# Reading an antibody interface on N-acetylmuramoyl-L-alanine amidase

Target amidase: MRKIEKIIIHCSATPPQSDIGVREIDMWHKERGWKGCGYHYVIKRDGEIQKGRGVEEIGAHTKGFNAKSIGICLVGGVDKNGKARDTKTQKQEASLRALLGELTEEFKGAEVLGHRDLDPNKECPSFDVRRWLNV

Starting antibody Fv: VH: QVQLVQSGAEVKKPGASVKVSCKAFGYLNKYSAIHWVRQAPGQGLEWVGWINYGNGRTNYAQKFQGRVTMTRDTSISTAYMELSRLRSDDTAVYYCARSFVKAPMFNIWGQGTMVTVSS VL: DIQMTQSPSSVSASVGDRVTIACRASESVIVFLNWYQQRPGKAPQLLIYAASILKSGVPSRFSGSGSGTDFTLTINSLQPEDFATYYCQQGNSLPWTFGGGTKLEIK

Here is the predicted structure of the unmutated complex.
């Protein structure tokens, strides 16, 4: 079993009307030459939690951090003009909270972060995860 | 397989206080909250309050405000609930339960502690 | 406080039956609604969270639906181990509140 030290929150950087899921992300990541969806979980606009890569597999979501992390993708993260914006729906918010509850229990030592907390050149996931956690 | 273990049953007189402990096996982190939920004999579940394990902040249900104190000792992974000025209608099983601080879904429960208040 | 009302308070059913339990909130809880099973003499156990998501290890015969104020728990093809009391609980706003419970008894 992989040791998980981080749970990293991402967005797909897609506008609100683009309701994609793991199938589309898997296709896009394969077109990049990857094994498929680099995230372990994808949360669709309607709150559906989809499984991507298995949790024992190393993901492809955060350069330098994939080996010991779980990647969660919130579909969205930009406005209609492509600018970074917290576009989480109410159902996505509920699903993210519930999924993090499960994952922090399973991976007791793991820290919850946004992609931008590990890469200062990124706005992903388009909100401040640490401020949102308020811990 | 027990992850939250509570202290044993208590018998108290009206007007006394009781302090129930809840020890976590594994660890509690800054994302954990410990809730206390009680159940009078033959009755439903009633939330008493919670403590944020990371920062120690508490919230209590209004009916217990002024009579309940929740604390934790991070060095021994233990949370406590103290209820004072006990009345006969405080007779109940008291459970501790763990959640993620942002999702109050109670996914791990202690075995319960029976508190009996009788004259 | 958000009041949670469960119905029915009890139901008698046979193994193999389909049972539906309702939970109504006095104001919207969006999807922050959880379901618990409690067997006699035991602590409750989480079944469903976020209205419709099964906790890992919960059999697929359990399902949840609803949003806002009206929620249901459905158990398809009841098994002997399903005879228990079921509680809903809202997690939208403090204080966290439970429904009154629904006792599911063998007919």
């Amino acid at each position: 079993m992989r040791k998980i030290e981080k749970i990293i929150i991402h967005c797909s950087a897609t506008p609100p009307q683009s309701d994609i899921g793991v199938r589309e992300i898997d296709m896009w990541h394969k077109e990049r030459g990857w094994k498929g969806c680099g995230y372990h979980y994808v949360i669709k606009r309607d709150g559906e939690i989809q499984k991507g890569r298995g949790v024992e597999e190393i993901g492809a979501h955060t350069k330098g951090f994939n080996a010991k992390s779980i990647g969660i993708c919130l579909v969205g993260g930009v406005d209609k003009n492509g600018k970074a914006r917290d576009t989480k729906t109410q159902k996505q918010e509920a699903s993210l909270r519930a999924l993090l509850g499960e994952l922090t229990e399973e991976f007791k030592g793991a820290e919850v972060l946004g992609h931008r907390d590990l890469d200062p050149n990124k706005e992903c996931p388009s909100f401040d995860v640490r401020r949102w956690l308020n811990v | 397989q027990v992850q939250l273990v509570q202290s044993g049953a208590e018998v108290k007189k009206p007007g006394a206080s009781v302090k129930v402990s809840c020890k976590a096996f594994g660890y509690l982190n800054k994302y954990s909250a410990i809730h206390w939920v009680r159940q009078a004999p033959g009755q439903g579940l009633e939330w008493v309050g919670w403590i944020n394990y990371g920062n120690g902040r508490t919230n209590y249900a209004q009916k217990f405000q002024g009579r309940v104190t929740m604390t934790r000792d991070t060095s021994i992974s233990t949370a406590y609930m103290e209820l004072s000025r006990l009345r006969s209608d405080d007779t109940a099983v008291y459970y501790c339960a763990r959640s993620f601080v942002k999702a109050p879904m109670f996914n791990i429960w202690g075995q319960g502690t029976m508190v009996t208040v009788s004259s | 406080d958000i009041q949670m009302t469960q119905s029915p308070s009890s139901v008698s059913a046979s193994v193999g039956d389909r049972v539906t339990i309702a939970c109504r909130a006095s104001e919207s809880v969006i999807v922050f609604l959880n379901w618990y099973q409690q067997r006699p003499g035991k602590a409750p156990q989480l079944l469903i969270y976020a209205a419709s998501i099964l906790k890992s290890g919960v059999p697929s015969r359990f399902s949840g639906s609803g949003s806002g104020t009206d929620f249901t728990l459905t158990i398809n093809s009841l098994q002997p181990e399903d005879f228990a009391t079921y509680y809903c609980q809202q997690g939208n706003s403090l204080p966290w509140t439970f429904g009154g419970g629904t006792k599911l008894e063998i007919k």

The site centres on the target helix spanning Gln90 to Glu105, the following stretch through Val112, and the C-terminal residues around Leu133. Heavy-chain CDR-H3 lies against the helix, CDR-H1 meets the stretch beyond it, and the light chain also touches the helix. Numbering is sequential along each chain.

All structures and binding effects here are computed predictions, not experimental findings. Each candidate carries one substitution and is compared with the parent, the best design so far. Only an improvement replaces the parent.

## CDR-H3 and CDR-L2 along the helix

Heavy-chain F100R would impair predicted recognition of the target. True?

Result: True, and severely. Phe100 rests against target Leu100, Gly101 and Leu133, whereas the arginine candidate has no reliable pose. A charged group probably suits this nonpolar patch poorly.

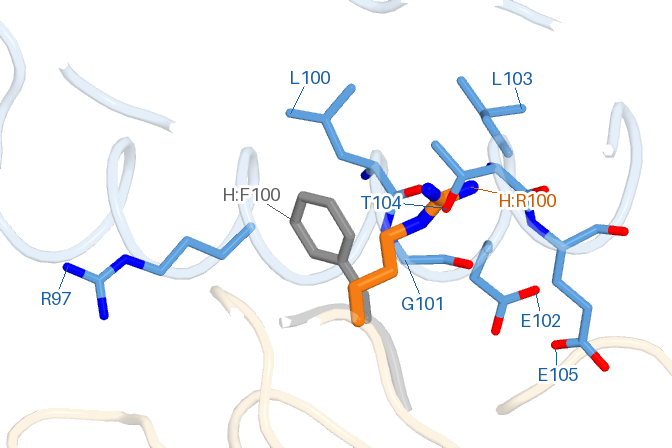
Heavy-chain F100R is overlaid on the parent's pose near target Leu100 and Gly101, with the old side chain gray, the new one orange and target residues blue. Only one of the repeated predictions is pictured each time, with dashes for its possible hydrogen bonds; the description keeps to bonds found in a majority of the models.

If heavy-chain M105P were made, would predicted binding suffer?

Result: No, it would hold about steady. Methionine touches target Ala98, while proline has no lasting contact, and heavy-chain Lys102 lets go of target Trp132 and Leu133. These contacts seem to contribute little overall.

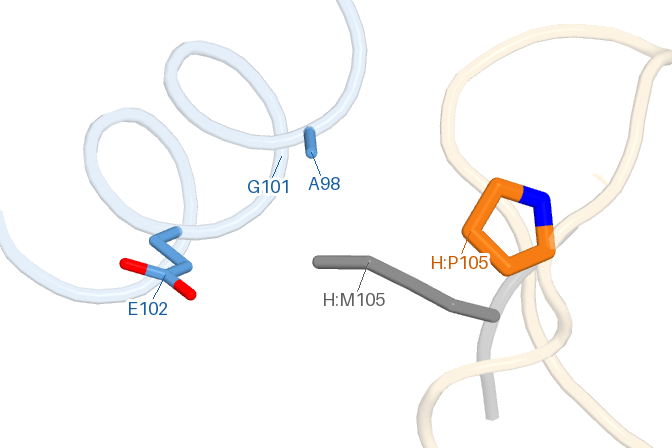
Heavy-chain M105P is shown with target Ala98, Gly101 and Glu102.

Which tag fits the predicted binding of heavy-chain F100N: better, worse or tie?

Result: Worse, by a wide margin. The candidate cannot be placed on the target with confidence. Small, polar asparagine presumably cannot replace the ring against target Leu100, Gly101 and Leu133.

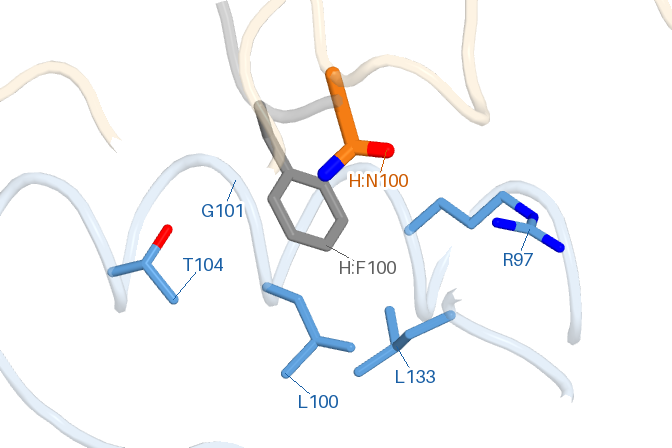
Heavy-chain F100N is shown with target Leu100, Gly101 and Leu133.

Is heavy-chain N107Y a predicted improvement over the parent?

Result: No, it is on par. Asparagine's hydrogen bond to target Glu105 gives way to tyrosine's bonds with the backbone of Ala98 and Glu102, plus packing against Gly101 and Glu102. The trade appears even, so added contacts need not mean a better design.

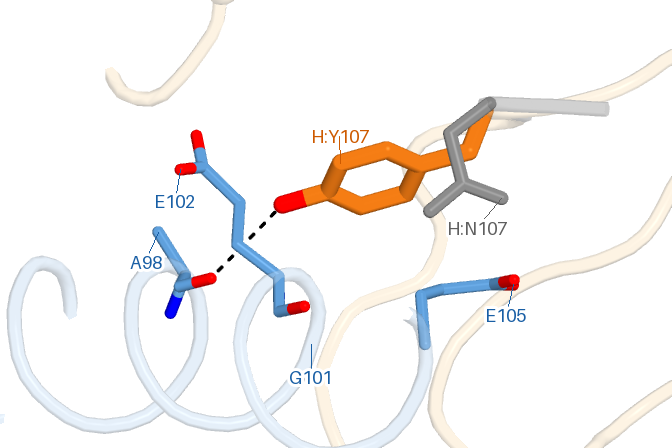
Heavy-chain N107Y is shown with target Ala98, Gly101, Glu102 and Glu105.

Is light-chain S56T expected to increase affinity?

Result: No, essentially no change is expected. This CDR-L2 serine has no persistent contact, and threonine only grazes target Glu102. The position seems too peripheral for an extra methyl group to matter.

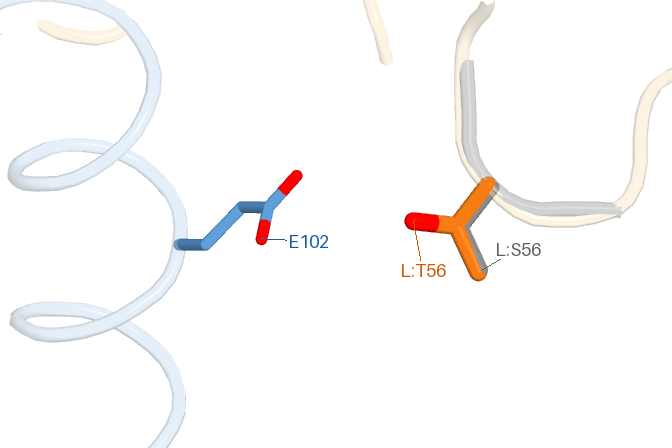
Light-chain S56T is shown near target Glu102, with the parent overlaid on the new pose.

Heavy-chain F100L would impair predicted recognition. True?

Result: True, and greatly. Phenylalanine's seat on target Leu100, Gly101 and Leu133 gives way to an uncertain pose. Leucine is also hydrophobic, which suggests that the patch needs the ring's size or flat shape too.

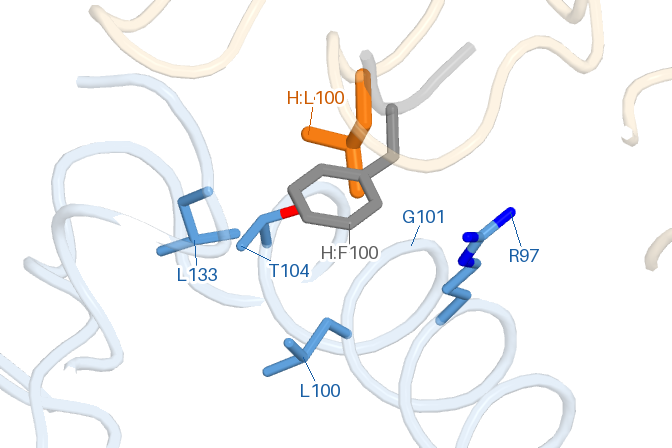
Heavy-chain F100L is shown with target Leu100, Gly101 and Leu133.

## CDR-H1 and CDR-H3, from the helix to the C-terminus

If heavy-chain N29S were made, would predicted binding suffer?

Result: No, it would improve greatly, and this candidate becomes the parent. Asparagine hydrogen-bonds to the backbone of target Lys108, while serine sits against Thr104. Heavy-chain Tyr27 now also reaches target Thr104, heavy-chain Val2 meets target Glu105, and the heavy-chain Val101 backbone bonds to target Arg97. Although heavy-chain Lys102 releases target Trp132 and Leu133, the smaller serine may let the antibody settle better against the helix.

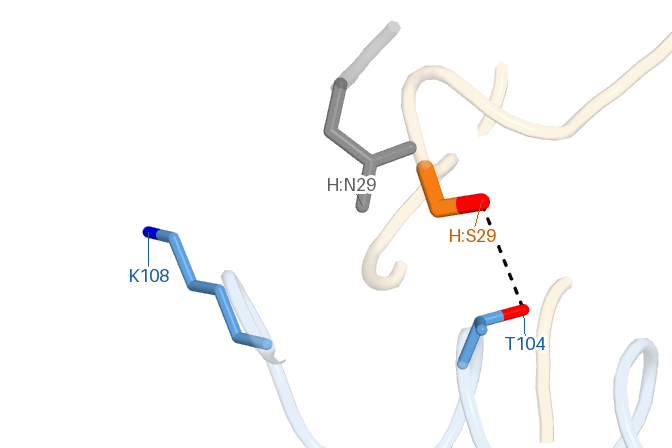
Heavy-chain N29S is shown with target Thr104 and Lys108.

Better, worse or tie: how does heavy-chain Y31M fare in predicted binding?

Result: Much worse. Tyr31 lies against target Thr104, Val112 and Leu133 and hydrogen-bonds to Glu111 and the Val112 backbone. Methionine keeps only the Val112 packing. The pose shifts, and despite new contacts elsewhere, heavy-chain Tyr27 and Ser29 leave target Thr104. Tyrosine's ring and hydroxyl probably anchor the loop together.

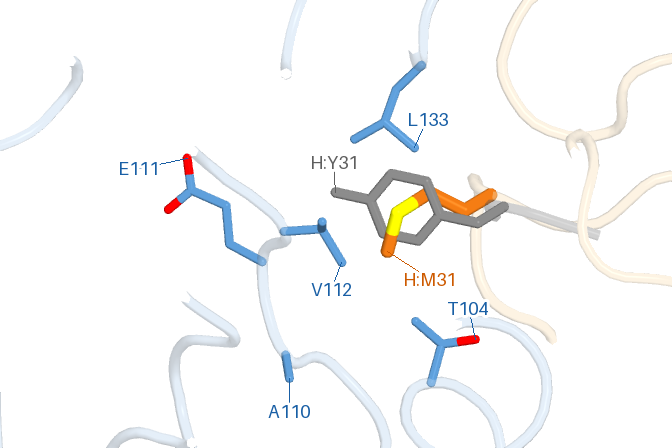
Heavy-chain Y31M is shown with target Thr104, Glu111, Val112 and Leu133.

Does heavy-chain M105F improve on the parent's predicted binding?

Result: Yes, and the substitution is carried forward. In this parent methionine touches target Ala94, whereas phenylalanine covers both Ala94 and Ala98. These alanines lie one helical turn apart and plausibly offer a flat bed for a ring. The gain comes even though light-chain Ile30 and Val31 lose touch with target Gln90.

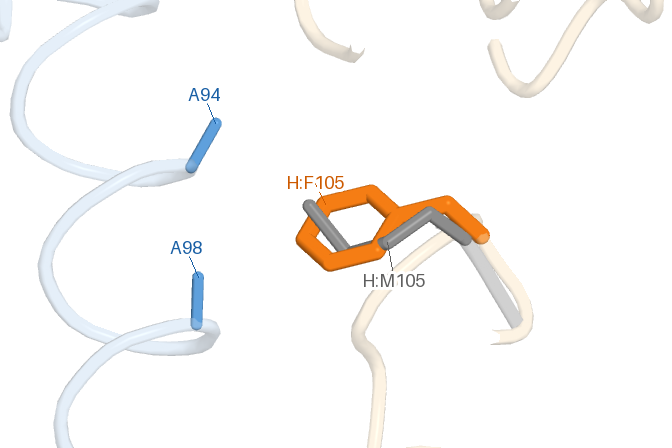
Heavy-chain M105F is shown with target Ala94 and Ala98.

Is heavy-chain F100D expected to raise affinity?

Result: No, a large decrease is expected. Phe100 now contacts target Arg97, Leu100, Gly101 and Leu133. Aspartate retains only Gly101 and brings a negative charge near target Glu105, while heavy-chain Tyr27 and Ser29 lose their helix contacts. Lost packing and repulsion probably both contribute.

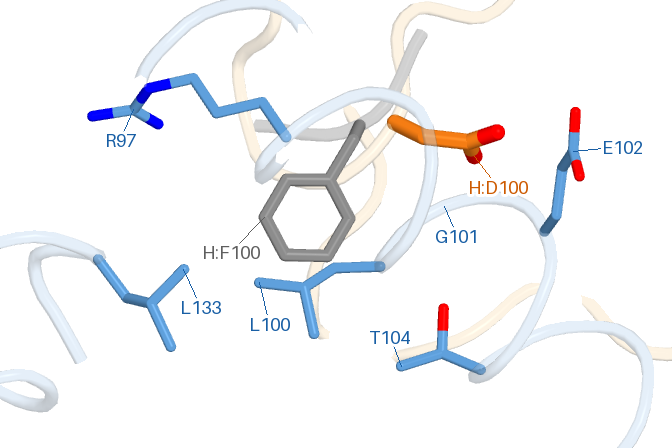
Heavy-chain F100D is shown with target Arg97, Leu100, Gly101 and Leu133.

Heavy-chain Y31K would impair predicted recognition. True?

Result: True, it would be impaired. Lysine still reaches target Val112 and Leu133, but lacks tyrosine's hydrogen bonds and its packing against Thr104 and Val135. Neighbouring CDR-H1 contacts also lapse. As with methionine, a flexible chain seems a poor stand-in for a hydrogen-bonding ring.

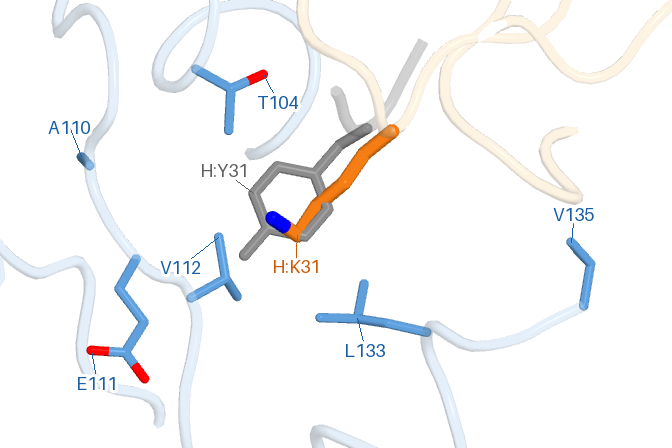
Heavy-chain Y31K is shown with target Thr104, Glu111, Val112 and Leu133.

If heavy-chain K102G were made, would predicted binding suffer?

Result: No, it would improve, making this candidate the parent. Lysine touches target Asn134 but holds its positive charge near target Arg97. Glycine only brushes target Arg97 and Val135, so the benefit probably comes from relieving repulsion.

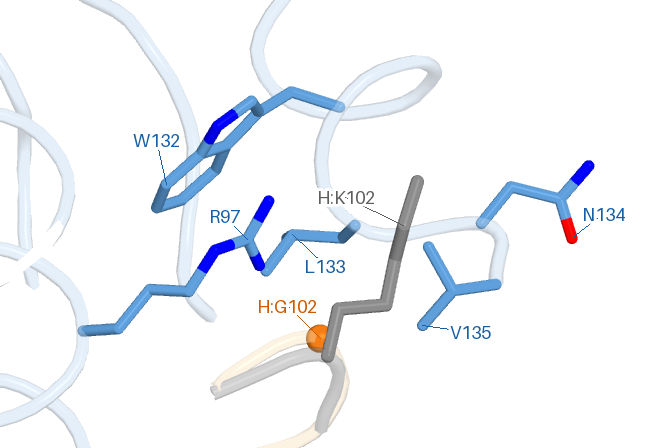
Heavy-chain K102G is shown with target Arg97, Asn134 and Val135.

## Light-chain and heavy-chain contacts around the helix

Is light-chain F32L predicted to be better, worse or a tie?

Result: A tie. Either side chain at this CDR-L1 position rests on target Gln90, and with leucine, light-chain Ala50 also meets target Lys91. An aromatic ring appears dispensable here.

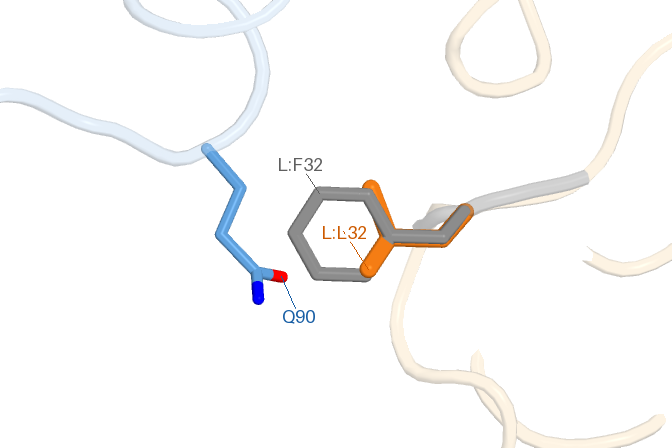
Light-chain F32L is shown with target Gln90.

Is heavy-chain F105Q a predicted improvement over the parent?

Result: No, it is a step backward. Glutamine only skims target Ala94 and Ala98, which phenylalanine covers. Heavy-chain Lys30 loses its salt bridge and Tyr31 its hydrogen bond to target Glu111, and light-chain Tyr49 no longer bonds to target Ser95. A polar amide probably matches the alanine surface less well than a ring.

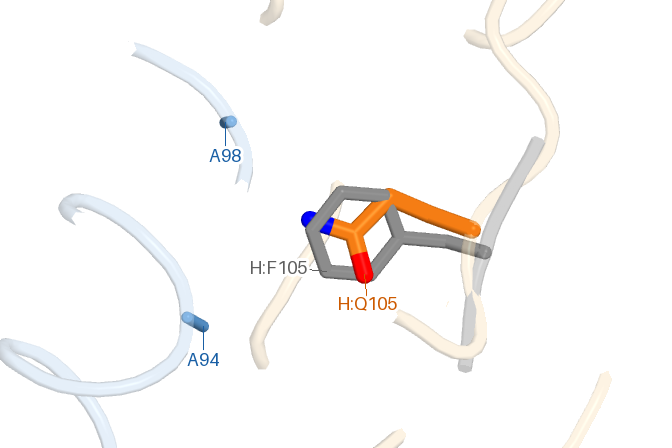
Heavy-chain F105Q is shown with target Ala94 and Ala98.

Is heavy-chain S29T expected to increase affinity?

Result: No, a decrease is expected. Serine fits against target Thr104, which threonine scarcely reaches. Heavy-chain Tyr27 loses target Thr104 and Glu105, and heavy-chain Arg98 loses its bond to the target Gly101 backbone. Together with the asparagine comparison, this suggests little room for anything larger than serine.

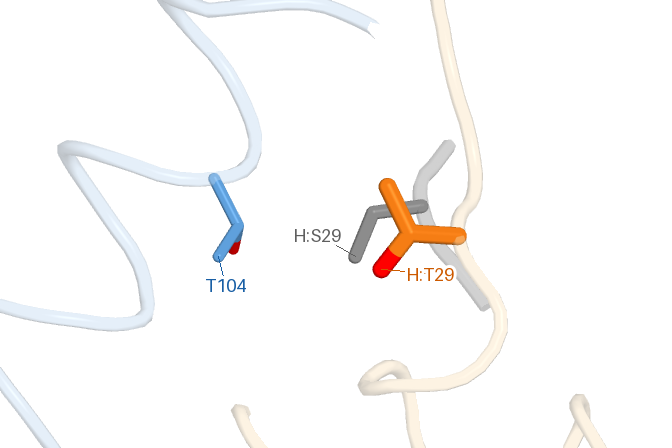
Heavy-chain S29T is shown with target Thr104.

Light-chain I53Y would impair predicted recognition. True?

Result: True. Tyrosine keeps isoleucine's contacts with target Gly47 and Lys91, adds Glu48, and hydrogen-bonds to the backbone of Asp46 and Glu48. However, heavy-chain Tyr27 loses target Thr104, heavy-chain Phe105 loses target Ala94, and light-chain Tyr49 loses its bond to target Ser95. The bulkier residue may gain locally at the expense of the wider fit.

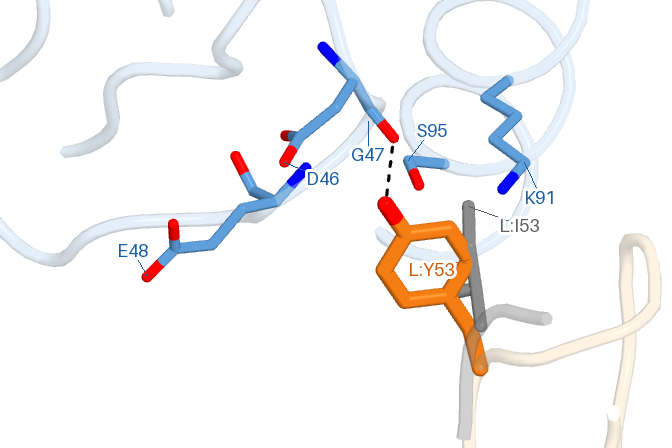
Light-chain I53Y is shown with target Asp46, Gly47, Glu48 and Lys91.

If heavy-chain F100W were made, would predicted binding suffer?

Result: Yes, severely. Tryptophan keeps phenylalanine's contacts with target Arg97, Leu100, Gly101 and Leu133 and adds Thr104, while light-chain Tyr49 loses its bond to target Ser95. The contacts do not explain so large a drop, though the bigger ring may strain the fit.

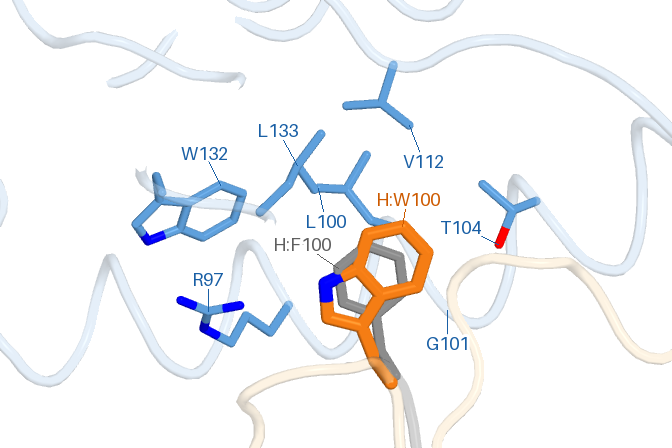
Heavy-chain F100W is shown with target Arg97, Leu100, Gly101, Thr104 and Leu133.

## The whole interface

The best design combines heavy-chain N29S, M105F and K102G. It has a confidently modelled interface and is predicted to bind far better than the start.

Its sequence: VH: QVQLVQSGAEVKKPGASVKVSCKAFGYLSKYSAIHWVRQAPGQGLEWVGWINYGNGRTNYAQKFQGRVTMTRDTSISTAYMELSRLRSDDTAVYYCARSFVGAPFFNIWGQGTMVTVSS VL: DIQMTQSPSSVSASVGDRVTIACRASESVIVFLNWYQQRPGKAPQLLIYAASILKSGVPSRFSGSGSGTDFTLTINSLQPEDFATYYCQQGNSLPWTFGGGTKLEIK

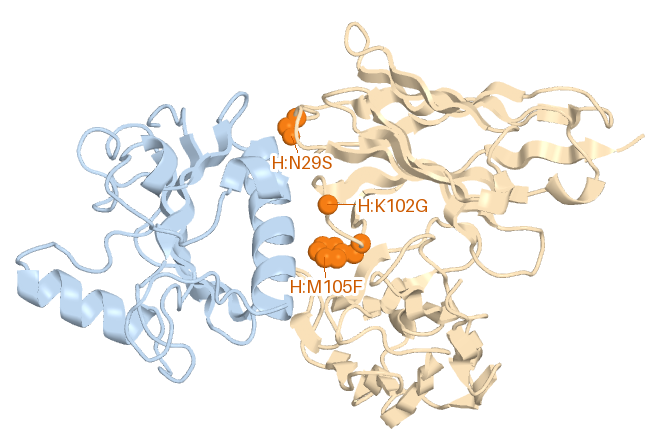
The final complex shows the target in pale blue and the antibody in pale orange, with side chains that differ from the start as orange spheres.

The predictions favor an interface carried by heavy-chain aromatics. Phe100 belongs on the target patch of Leu100, Gly101 and Leu133, where every replacement tried does far worse. Heavy-chain Tyr31 combines packing with hydrogen bonds around target Glu111 and Val112, and heavy-chain Phe105 covers target Ala94 and Ala98.

Beside these rings, small heavy-chain residues are favored: serine at 29 against target Thr104, and glycine at 102 near target Arg97. Salt bridges from heavy-chain Lys30 and Arg98 to target Glu111 and Glu105, respectively, also appear, though neither antibody position is varied. Heavy-chain position 107 and light-chain positions 32 and 56 tolerate the substitutions tried.

The predictions argue against placing like charges near target Arg97 or Glu105, replacing the heavy-chain rings with flexible chains, and adding bulk at heavy-chain 29 and 100 or light-chain 53, even where that bulk brings new contacts.